# Side-chain swaps in an antibody against a thioredoxin-like protein

The target is a bacterial thioredoxin-like fold domain-containing protein.

Target sequence: MPKRLNADKRESDPVGLPLLQVYVARHCPNCEEARRLARLADSLFPTLTVHVIDLDESSADGVDVFAVPTYVLNGRVCFLGNPSEEELWERLGRLVESSAKMR

Starting antibody Fv, numbered sequentially along each chain: VH: QVQLEQSGAEVKKPGSSVKVSCKASGPITRYDIASWVRQAPGQGLEWMGRILPFFGIPNYAQKFQGRVTFTADKSTATSYMELRSLKSEDTAVYYCARSNVRNKGLAMDVWGLGTTVTVSS VL: DIVMTQSPLSLPVIPGEPASISCRSSQSLLDSDGDNYLDWYLQKPGQSPQLLIYLASNRASGVPDRFSGSGSGTDFTLTISRVEAEDVGVYYCLQDFDKIQWTFGGGTKLEIK

The predicted pose of the binder on its target:
Amino acid sequence: MPKRLNADKRESDPVGLPLLQVYVARHCPNCEEARRLARLADSLFPTLTVHVIDLDESSADGVDVFAVPTYVLNGRVCFLGNPSEEELWERLGRLVESSAKMR
Amino acid sequence: QVQLEQSGAEVKKPGSSVKVSCKASGPITRYDIASWVRQAPGQGLEWMGRILPFFGIPNYAQKFQGRVTFTADKSTATSYMELRSLKSEDTAVYYCARSNVRNKGLAMDVWGLGTTVTVSS
Amino acid sequence: DIVMTQSPLSLPVIPGEPASISCRSSQSLLDSDGDNYLDWYLQKPGQSPQLLIYLASNRASGVPDRFSGSGSGTDFTLTISRVEAEDVGVYYCLQDFDKIQWTFGGGTKLEIK
């Protein structure tokens, strides 16, 4: 389940705690794939926190995201549009691995 | 399709460690999860935890935290489970099992034949 | 931890008759996409476990269609429409909803009467 009440982006972003945020919108054809990738990421990496953020419901956060889908890893934009599965898993694997070593 | 080959039976003394191997017949992918499951004589199945063998990232069931280590060598397609400070209640058959997150949810659709570990004085 | 409770513990059946095995979880296994993270396994005598049903209701490859899974949330059922002698063994449910801690049920032993 998303941690919306605890979903201040910065709460899940301390050094060593991996966070993936996937920004989507309702009228966004490529966002079905982004939601699918987010679900797979959540299933594959149990220590990864995954938040899907719907700009049509969460626009009050004052986001400067200009396009959807957009992938933000520990506060840093890493993909504009959907990456391939392989690109995403490799990036997340490195993130989760480096976070585990810092603990 | 993929087959999992486990190392042979072990007889161990209390206080020692055991390391069980599990070799896959094909390459390890980024989507693979390798689980370890044990079964004491006459008892049910007990999940011990899992590893992402491509990344070498383990996750341990709370009961085994601190006593077990999972590792993997993707160049040989082999996963390992090491259980330390063995006690007689660790006598069990130890299975490795594989899930692929792109298929069948998280279900473990491939299983090794099991490795019998006997802990006795 | 999510507790998985199976019933009955033992199930004697006559070949050709139906059988039904219950699995209950202490928490909902239904995710936001409508999938129930509940799997069923069969361990035949002297064998490794084998997957029967995944995501509550999908048969694994090679599993006869007399096996079916149903249920949602916290209550799940494995049904065998006509039991055959080769179906003997112990049936386990597993929740893999909890990312950190997967949990098996205690098992149901299916026996021929």
């Amino acid at each position: 389940m998303p941690k919306r009440l605890n979903a201040d982006k910065r709460e899940s972003d301390p050094v060593g705690l991996p966070l993936l945020q996937v920004y989507v919108a309702r009228h966004c054809p490529n966002c079905e794939e982004a939601r699918r990738l987010a679900r797979l990421a959540d299933s594959l990496f149990p220590t990864l926190t995954v938040h899907v953020i719907d700009l049509d419901e969460s626009s009050a956060d004052g986001v400067d995201v200009f396009a959807v889908p957009t992938y933000v890893l520990n506060g840093r934009v890493c993909f504009l549009g959907n990456p391939s599965e392989e690109e995403l898993w490799e990036r997340l694997g490195r993130l989760v691995e480096s976070s585990a070593k810092m603990r | 399709q993929v087959q999992l080959e486990q190392s042979g039976a072990e007889v161990k003394k209390p206080g020692s460690s055991v390391k069980v191997s599990c070799k896959a017949s094909g390459p390890i992918t980024r989507y693979d999860i390798a689980s370890w499951v044990r079964q004491a004589p006459g008892q049910g199945l007990e999940w011990m935890g899992r590893i992402l063998p491509f990344f070498g990232i383990p996750n341990y069931a709370q009961k085994f935290q601190g006593r077990v280590t999972f590792t993997a060598d993707k160049s040989t397609a082999t996963s390992y489970m090491e259980l330390r400070s063995l006690k007689s209640e660790d006598t069990a058959v130890y299975y490795c099992a594989r899930s692929n997150v792109r298929n069948k949810g998280l279900a473990m659709d491939v299983w090794g034949l099991g490795t019998t570990v006997t802990v006795s004085s | 931890d999510i507790v998985m409770t199976q019933s009955p513990l033992s199930l004697p059946v006559i070949p050709g008759e139906p059988a039904s095995i219950s699995c209950r979880s202490s928490q909902s296994l239904l995710d936001s996409d409508g999938d129930n993270y509940l799997d069923w396994y069969l361990q035949k005598p002297g064998q490794s476990p084998q997957l029967l049903i995944y995501l509550a209701s999908n048969r694994a490859s090679g599993v006869p269609d007399r096996f079916s899974g149903s249920g949602s949330g916290t209550d799940f059922t494995l049904t065998i429409s006509r039991v055959e002698a080769e179906d003997v063994g112990v049936y386990y449910c597993l929740q893999d909803f909890d990312k950190i801690q997967w949990t098996f049920g205690g098992g149901t032993k299916l026996e021929i009467k």

All structures and effects on binding described here are computed predictions, not laboratory measurements.

## 1. Light K99S

Problem: The starting design is the first baseline. How does light K99S, in CDR-L3, compare with it?

Solution: Predicted binding is much weaker. Light K99 forms a salt bridge with target D42 and hydrogen-bonds to the target backbone at D42, F45, P46 and L48. The mutant cannot be placed reliably, probably because serine lacks both the reach and the charge for these bonds.

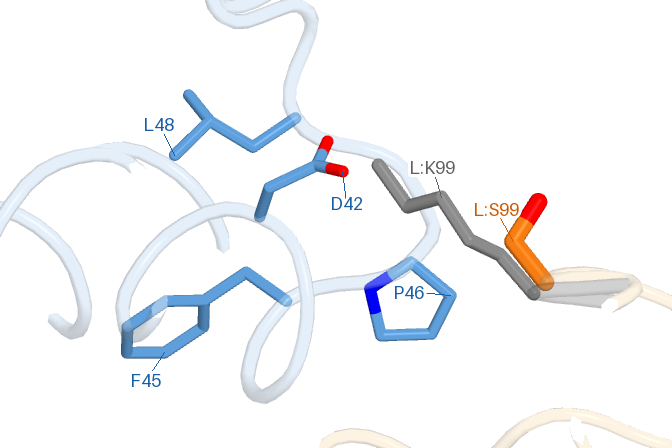
Light K99S is laid onto the baseline pose, with the old side chain gray, the new one orange and target D42, F45, P46 and L48 blue. Dashes in these pictures mark polar contacts in a single prediction; the description keeps to bonds found in a majority of the models.

## 2. Heavy R50I

Problem: What happens when heavy R50I puts a hydrophobic side chain into CDR-H2?

Solution: Predicted affinity decreases. Heavy R50 hydrogen-bonds to the backbone of target L44 and rests against target P46. The mutant's binding position is uncertain, but isoleucine's side chain cannot donate that bond, which may explain the loss.

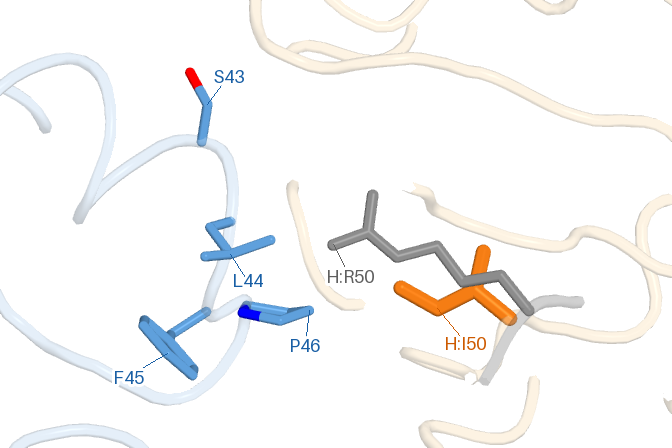
Heavy R50I is shown with target S43, L44, F45 and P46.

## 3. Heavy R102L

Problem: Heavy R102L removes a charge from CDR-H3. Does predicted affinity rise or fall?

Solution: Predicted affinity increases, and this mutant becomes the baseline. Arginine's salt bridge with target E85 gives way to leucine packing against target L40. Covering this hydrophobic helix residue may be worth more than the ion pair. Elsewhere, contact with target G93 passes from heavy F55 to heavy I57, and light D33 loses its packing against target R39.

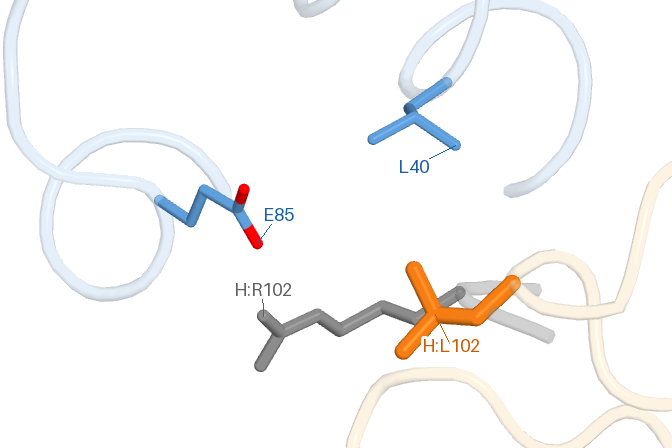
Heavy R102L appears beside target L40 and E85.

## 4. Light I100Y

Problem: How does an aromatic ring fare in CDR-L3, with light I100Y?

Solution: The mutant is a poorer predicted binder. Isoleucine touches target P46, while tyrosine also bonds to that residue's backbone and reaches target T47. However, heavy R50 loses its hydrogen bond to the target L44 backbone, and light K99 its packing against target D42. The ring seems to gain contacts at its neighbors' expense.

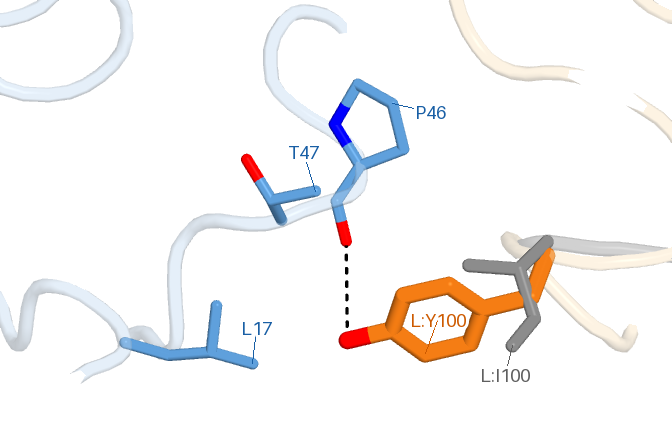
Light I100Y is shown near target L17, P46 and T47, with the baseline laid onto the mutant's pose.

## 5. Heavy V101I

Problem: Heavy V101I adds a single carbon to CDR-H3. What follows?

Solution: Predicted affinity is far lower. Valine sits against target S43 and L44, whereas the isoleucine mutant has no dependable modelled complex. The space against this helix may be too tight for even a conservative enlargement.

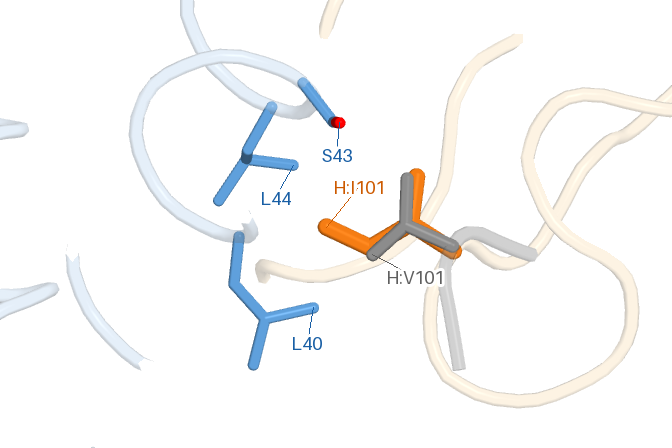
Heavy V101I is drawn with target L40, S43 and L44.

## 6. Light I100W

Problem: What does tryptophan do in CDR-L3, with light I100W?

Solution: The swap is computed to be highly unfavorable. Isoleucine lies against target P46, but with tryptophan the antibody finds no convincing position. Together with the tyrosine mutant, this suggests that the site tolerates bulky rings poorly.

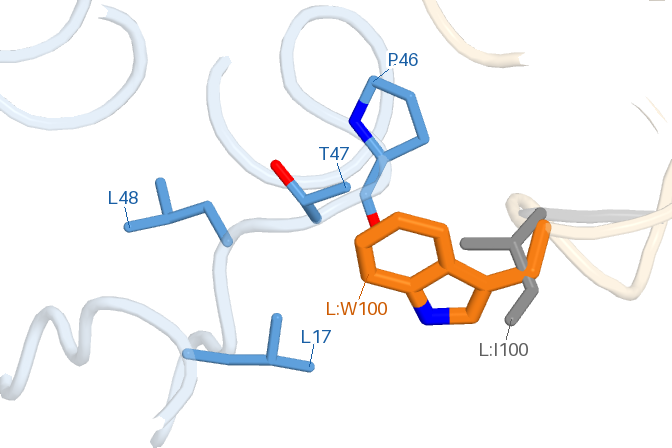
Light I100W is overlaid on the baseline pose beside target L17, P46, T47 and L48.

## 7. Heavy Y31L

Problem: Heavy Y31L exchanges an aromatic side chain for an aliphatic one in CDR-H1. How does it fare?

Solution: This is a much poorer predicted binder. Tyrosine hydrogen-bonds to target E85 and W89 and nestles against target L44 and W89. The mutant's contacts cannot be assigned with confidence, but the missing hydroxyl is a plausible cause.

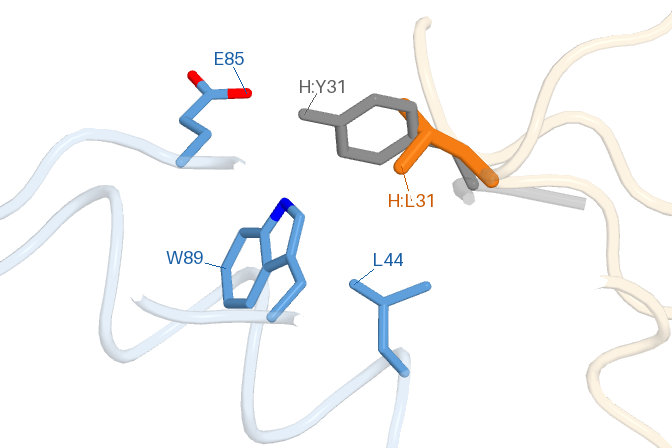
Heavy Y31L is superimposed on the baseline pose near target L44, E85 and W89.

## 8. Heavy R30Y

Problem: What is the effect of heavy R30Y, next door in CDR-H1?

Solution: Predicted binding is stronger, and the swap joins the baseline. Arginine lies against target E86 and W89, forming a salt bridge with the former. Tyrosine spreads across target E86, W89 and E90 and hydrogen-bonds to both glutamates. A flat ring with a polar tip appears to suit this aromatic and acidic helix face.

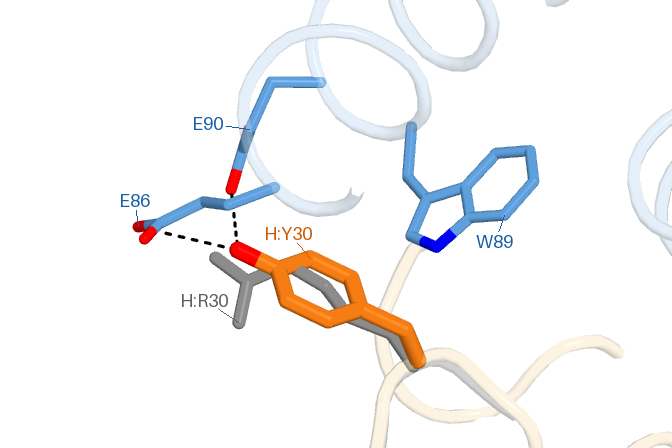
Heavy R30Y is shown with target E86, W89 and E90.

## 9. Heavy I57V

Problem: Heavy I57V takes a carbon away from CDR-H2. Does it matter?

Solution: Predicted affinity is lower. Isoleucine fits against target G93, V96 and E97, while valine only grazes the first two. Heavy Y31 gains contact with target L44, but this apparently does not repay the shorter reach.

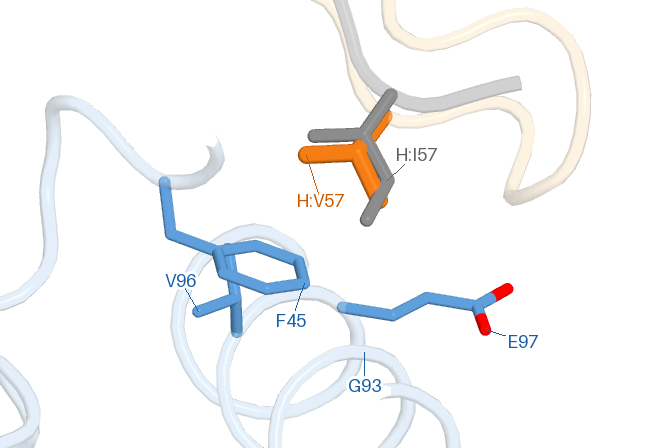
Heavy I57V appears with target F45, G93, V96 and E97.

## 10. Light K99M

Problem: How does methionine compare with lysine in CDR-L3, in light K99M?

Solution: Predicted affinity decreases sharply. Lysine supplies the salt bridge to target D42 and bonds to the target backbone at D42, F45 and L48. The mutant yields no trustworthy arrangement. Since long methionine and short serine both fare badly, the charged amino group is probably what counts.

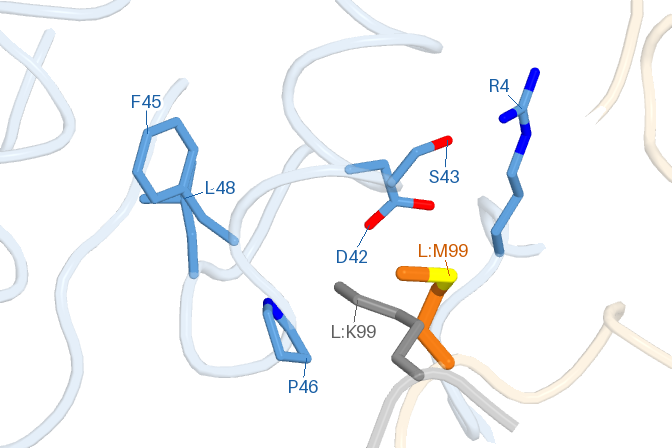
Light K99M is drawn among target R4, D42, S43, F45, P46 and L48.

## 11. Light D35N

Problem: What comes of neutralizing a CDR-L1 charge with light D35N?

Solution: Predicted affinity is essentially unchanged, and the baseline keeps aspartate. Neither side chain touches the target consistently. Light D33 loses its salt bridge with target R39 at no evident cost, suggesting that this pair contributes little.

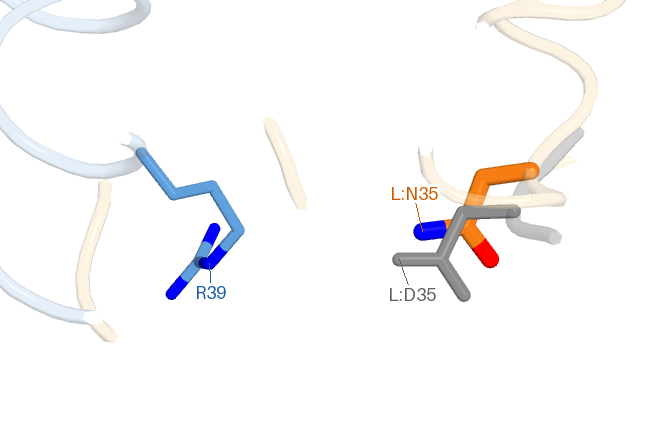
Light D35N is shown with target R39.

## 12. Heavy Y30V

Problem: Heavy Y30V places a small, branched residue in CDR-H1. What is the result?

Solution: The swap is computed to be unfavorable. Valine still touches target W89 but gives up tyrosine's packing and hydrogen bonds with target E86 and E90. Engaging those glutamates therefore seems to be part of tyrosine's value.

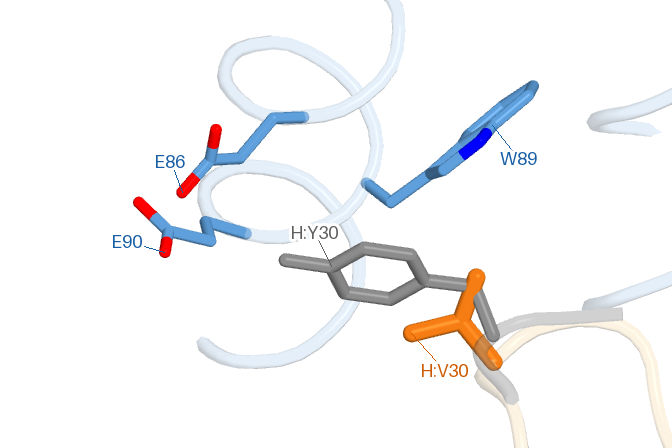
Heavy Y30V appears beside target E86, W89 and E90.

## 13. Heavy L52H

Problem: How does the design respond when heavy L52H brings a polar ring into CDR-H2?

Solution: The mutant is a better predicted binder and becomes the baseline. Leucine contacts target L44 and F45, while histidine keeps only the former, so the local contacts do not explain the gain. The benefit may be indirect: heavy F55 now meets target E90, and light F97 gains a backbone hydrogen bond to target R4.

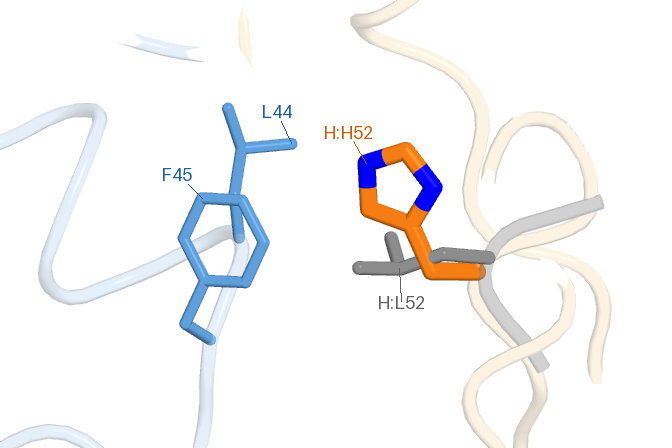
Heavy L52H is drawn with target L44 and F45.

## 14. Heavy Y30K

Problem: What does a positive charge do in CDR-H1, with heavy Y30K?

Solution: Predicted binding is far weaker. Tyrosine covers target E86, W89 and E90 and hydrogen-bonds to the last. Lysine forms salt bridges with both glutamates but packs only against the tryptophan. Although heavy L106 gains contact with target S43, heavy I57 loses target F45 and E97, and light F97 loses its bond to target R4. As with arginine, charge seems a poor substitute for the ring.

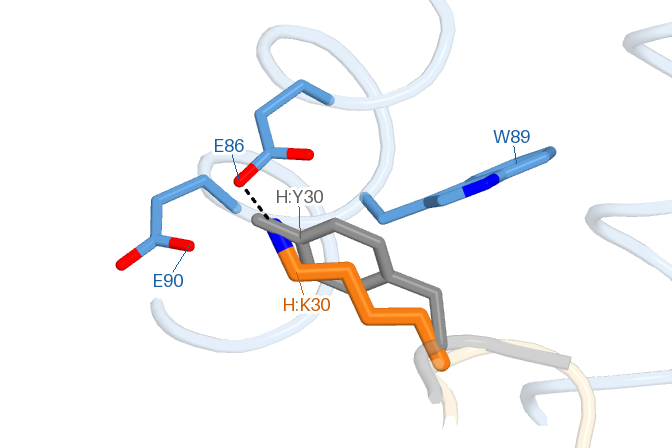
Heavy Y30K is shown near target E86, W89 and E90.

## 15. Heavy Y31F

Problem: Heavy Y31F removes a hydroxyl from CDR-H1. How does the mutant compare?

Solution: Its predicted affinity is much lower. Phenylalanine stays against target W89, but tyrosine's hydrogen bonds to target E85 and W89 disappear. Light Y37 and F97 also let go of target R4, while heavy H52 gains contact with target F45. Read alongside the leucine mutant, this points to the hydroxyl as the key feature.

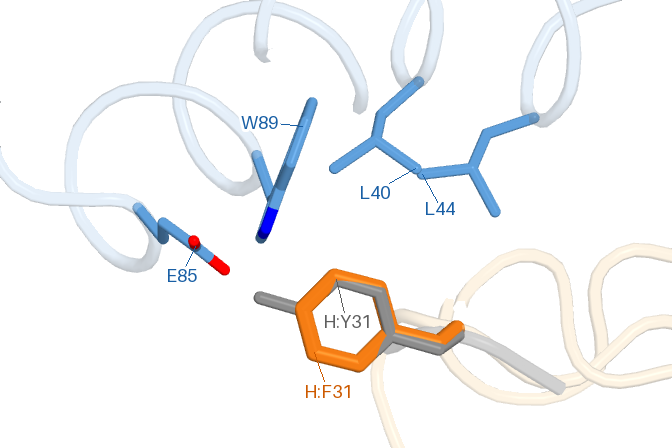
Heavy Y31F appears with target L40, L44, E85 and W89.

## 16. Heavy L106S

Problem: What happens when heavy L106S makes a CDR-H3 residue small and polar?

Solution: Predicted binding is weaker. Leucine only brushes target R4 and S43, whereas serine hydrogen-bonds to that arginine. Heavy Y31 also gains contact with target L44, and light K99 with target R4. Losses elsewhere may outweigh these gains: heavy R50 no longer bonds to the target S43 backbone, and heavy N59 leaves target P46.

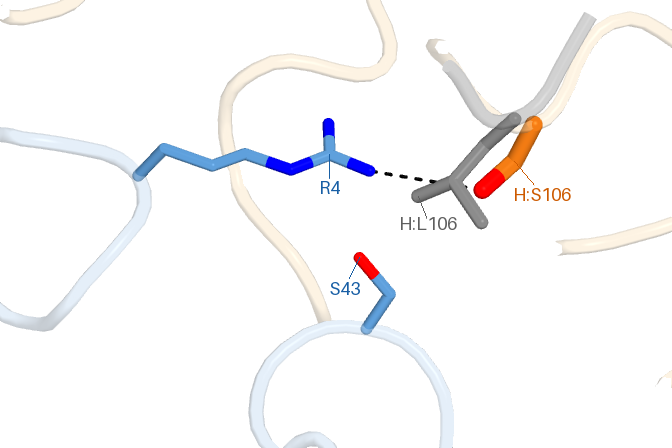
Heavy L106S is drawn beside target R4 and S43.

## 17. Heavy H52A

Problem: Heavy H52A replaces a CDR-H2 side chain with a methyl group. What is the effect?

Solution: Predicted affinity decreases, so the baseline keeps histidine. Its ring rests against target L44, which alanine hardly reaches. Heavy F55 also loses contact with target E90 and G93, and heavy I57 with target E97. Histidine may help hold this loop against the target helix.

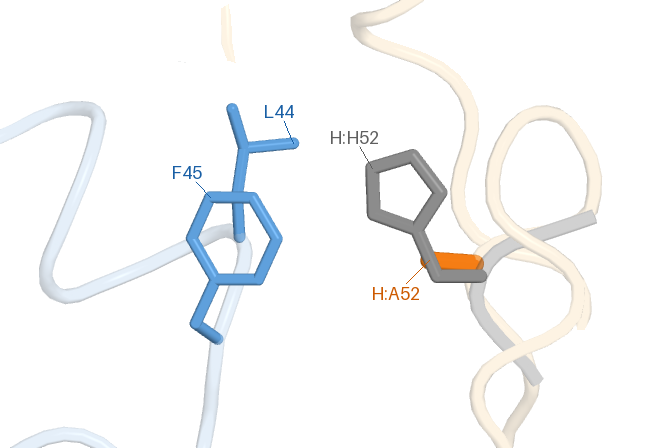
Heavy H52A is shown with target L44 and F45.

## The resulting design

The best design carries heavy R30Y, L52H and R102L. It is a far better predicted binder than the starting antibody, and its interface is modelled with confidence.

Final sequence: VH: QVQLEQSGAEVKKPGSSVKVSCKASGPITYYDIASWVRQAPGQGLEWMGRIHPFFGIPNYAQKFQGRVTFTADKSTATSYMELRSLKSEDTAVYYCARSNVLNKGLAMDVWGLGTTVTVSS VL: DIVMTQSPLSLPVIPGEPASISCRSSQSLLDSDGDNYLDWYLQKPGQSPQLLIYLASNRASGVPDRFSGSGSGTDFTLTISRVEAEDVGVYYCLQDFDKIQWTFGGGTKLEIK

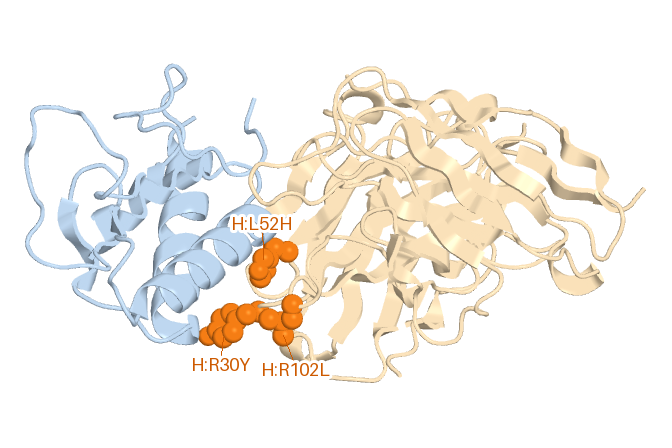
The final complex shows the target in pale blue, the antibody in pale orange and the side chains that differ from the start as orange spheres.

## What this target wants from a binder

Along the target helix from E85 to E97, the predictions favor tyrosines at heavy positions 30 and 31, combining ring packing with hydrogen bonds. Heavy F55 also lines this helix, though no swap tests it, and heavy I57 is preferred to the shorter valine.

Around target L40, S43 and L44, they favor a close fit: leucine at heavy 102, compact valine at heavy 101 and histidine at heavy 52.

From target D42 into the loop around P46, they favor long, positively charged donors that reach the backbone, namely light K99 and heavy R50. Isoleucine is preferred at light 100, as is leucine at heavy 106 despite its scant contact.

The predictions argue against neutralizing those donors, removing the heavy Y31 hydroxyl, enlarging heavy V101 or light I100, and shrinking heavy Y30, H52 or I57. They also discourage trading packing for salt bridges at heavy 30 and 102: a new polar contact has to be weighed against whatever it displaces.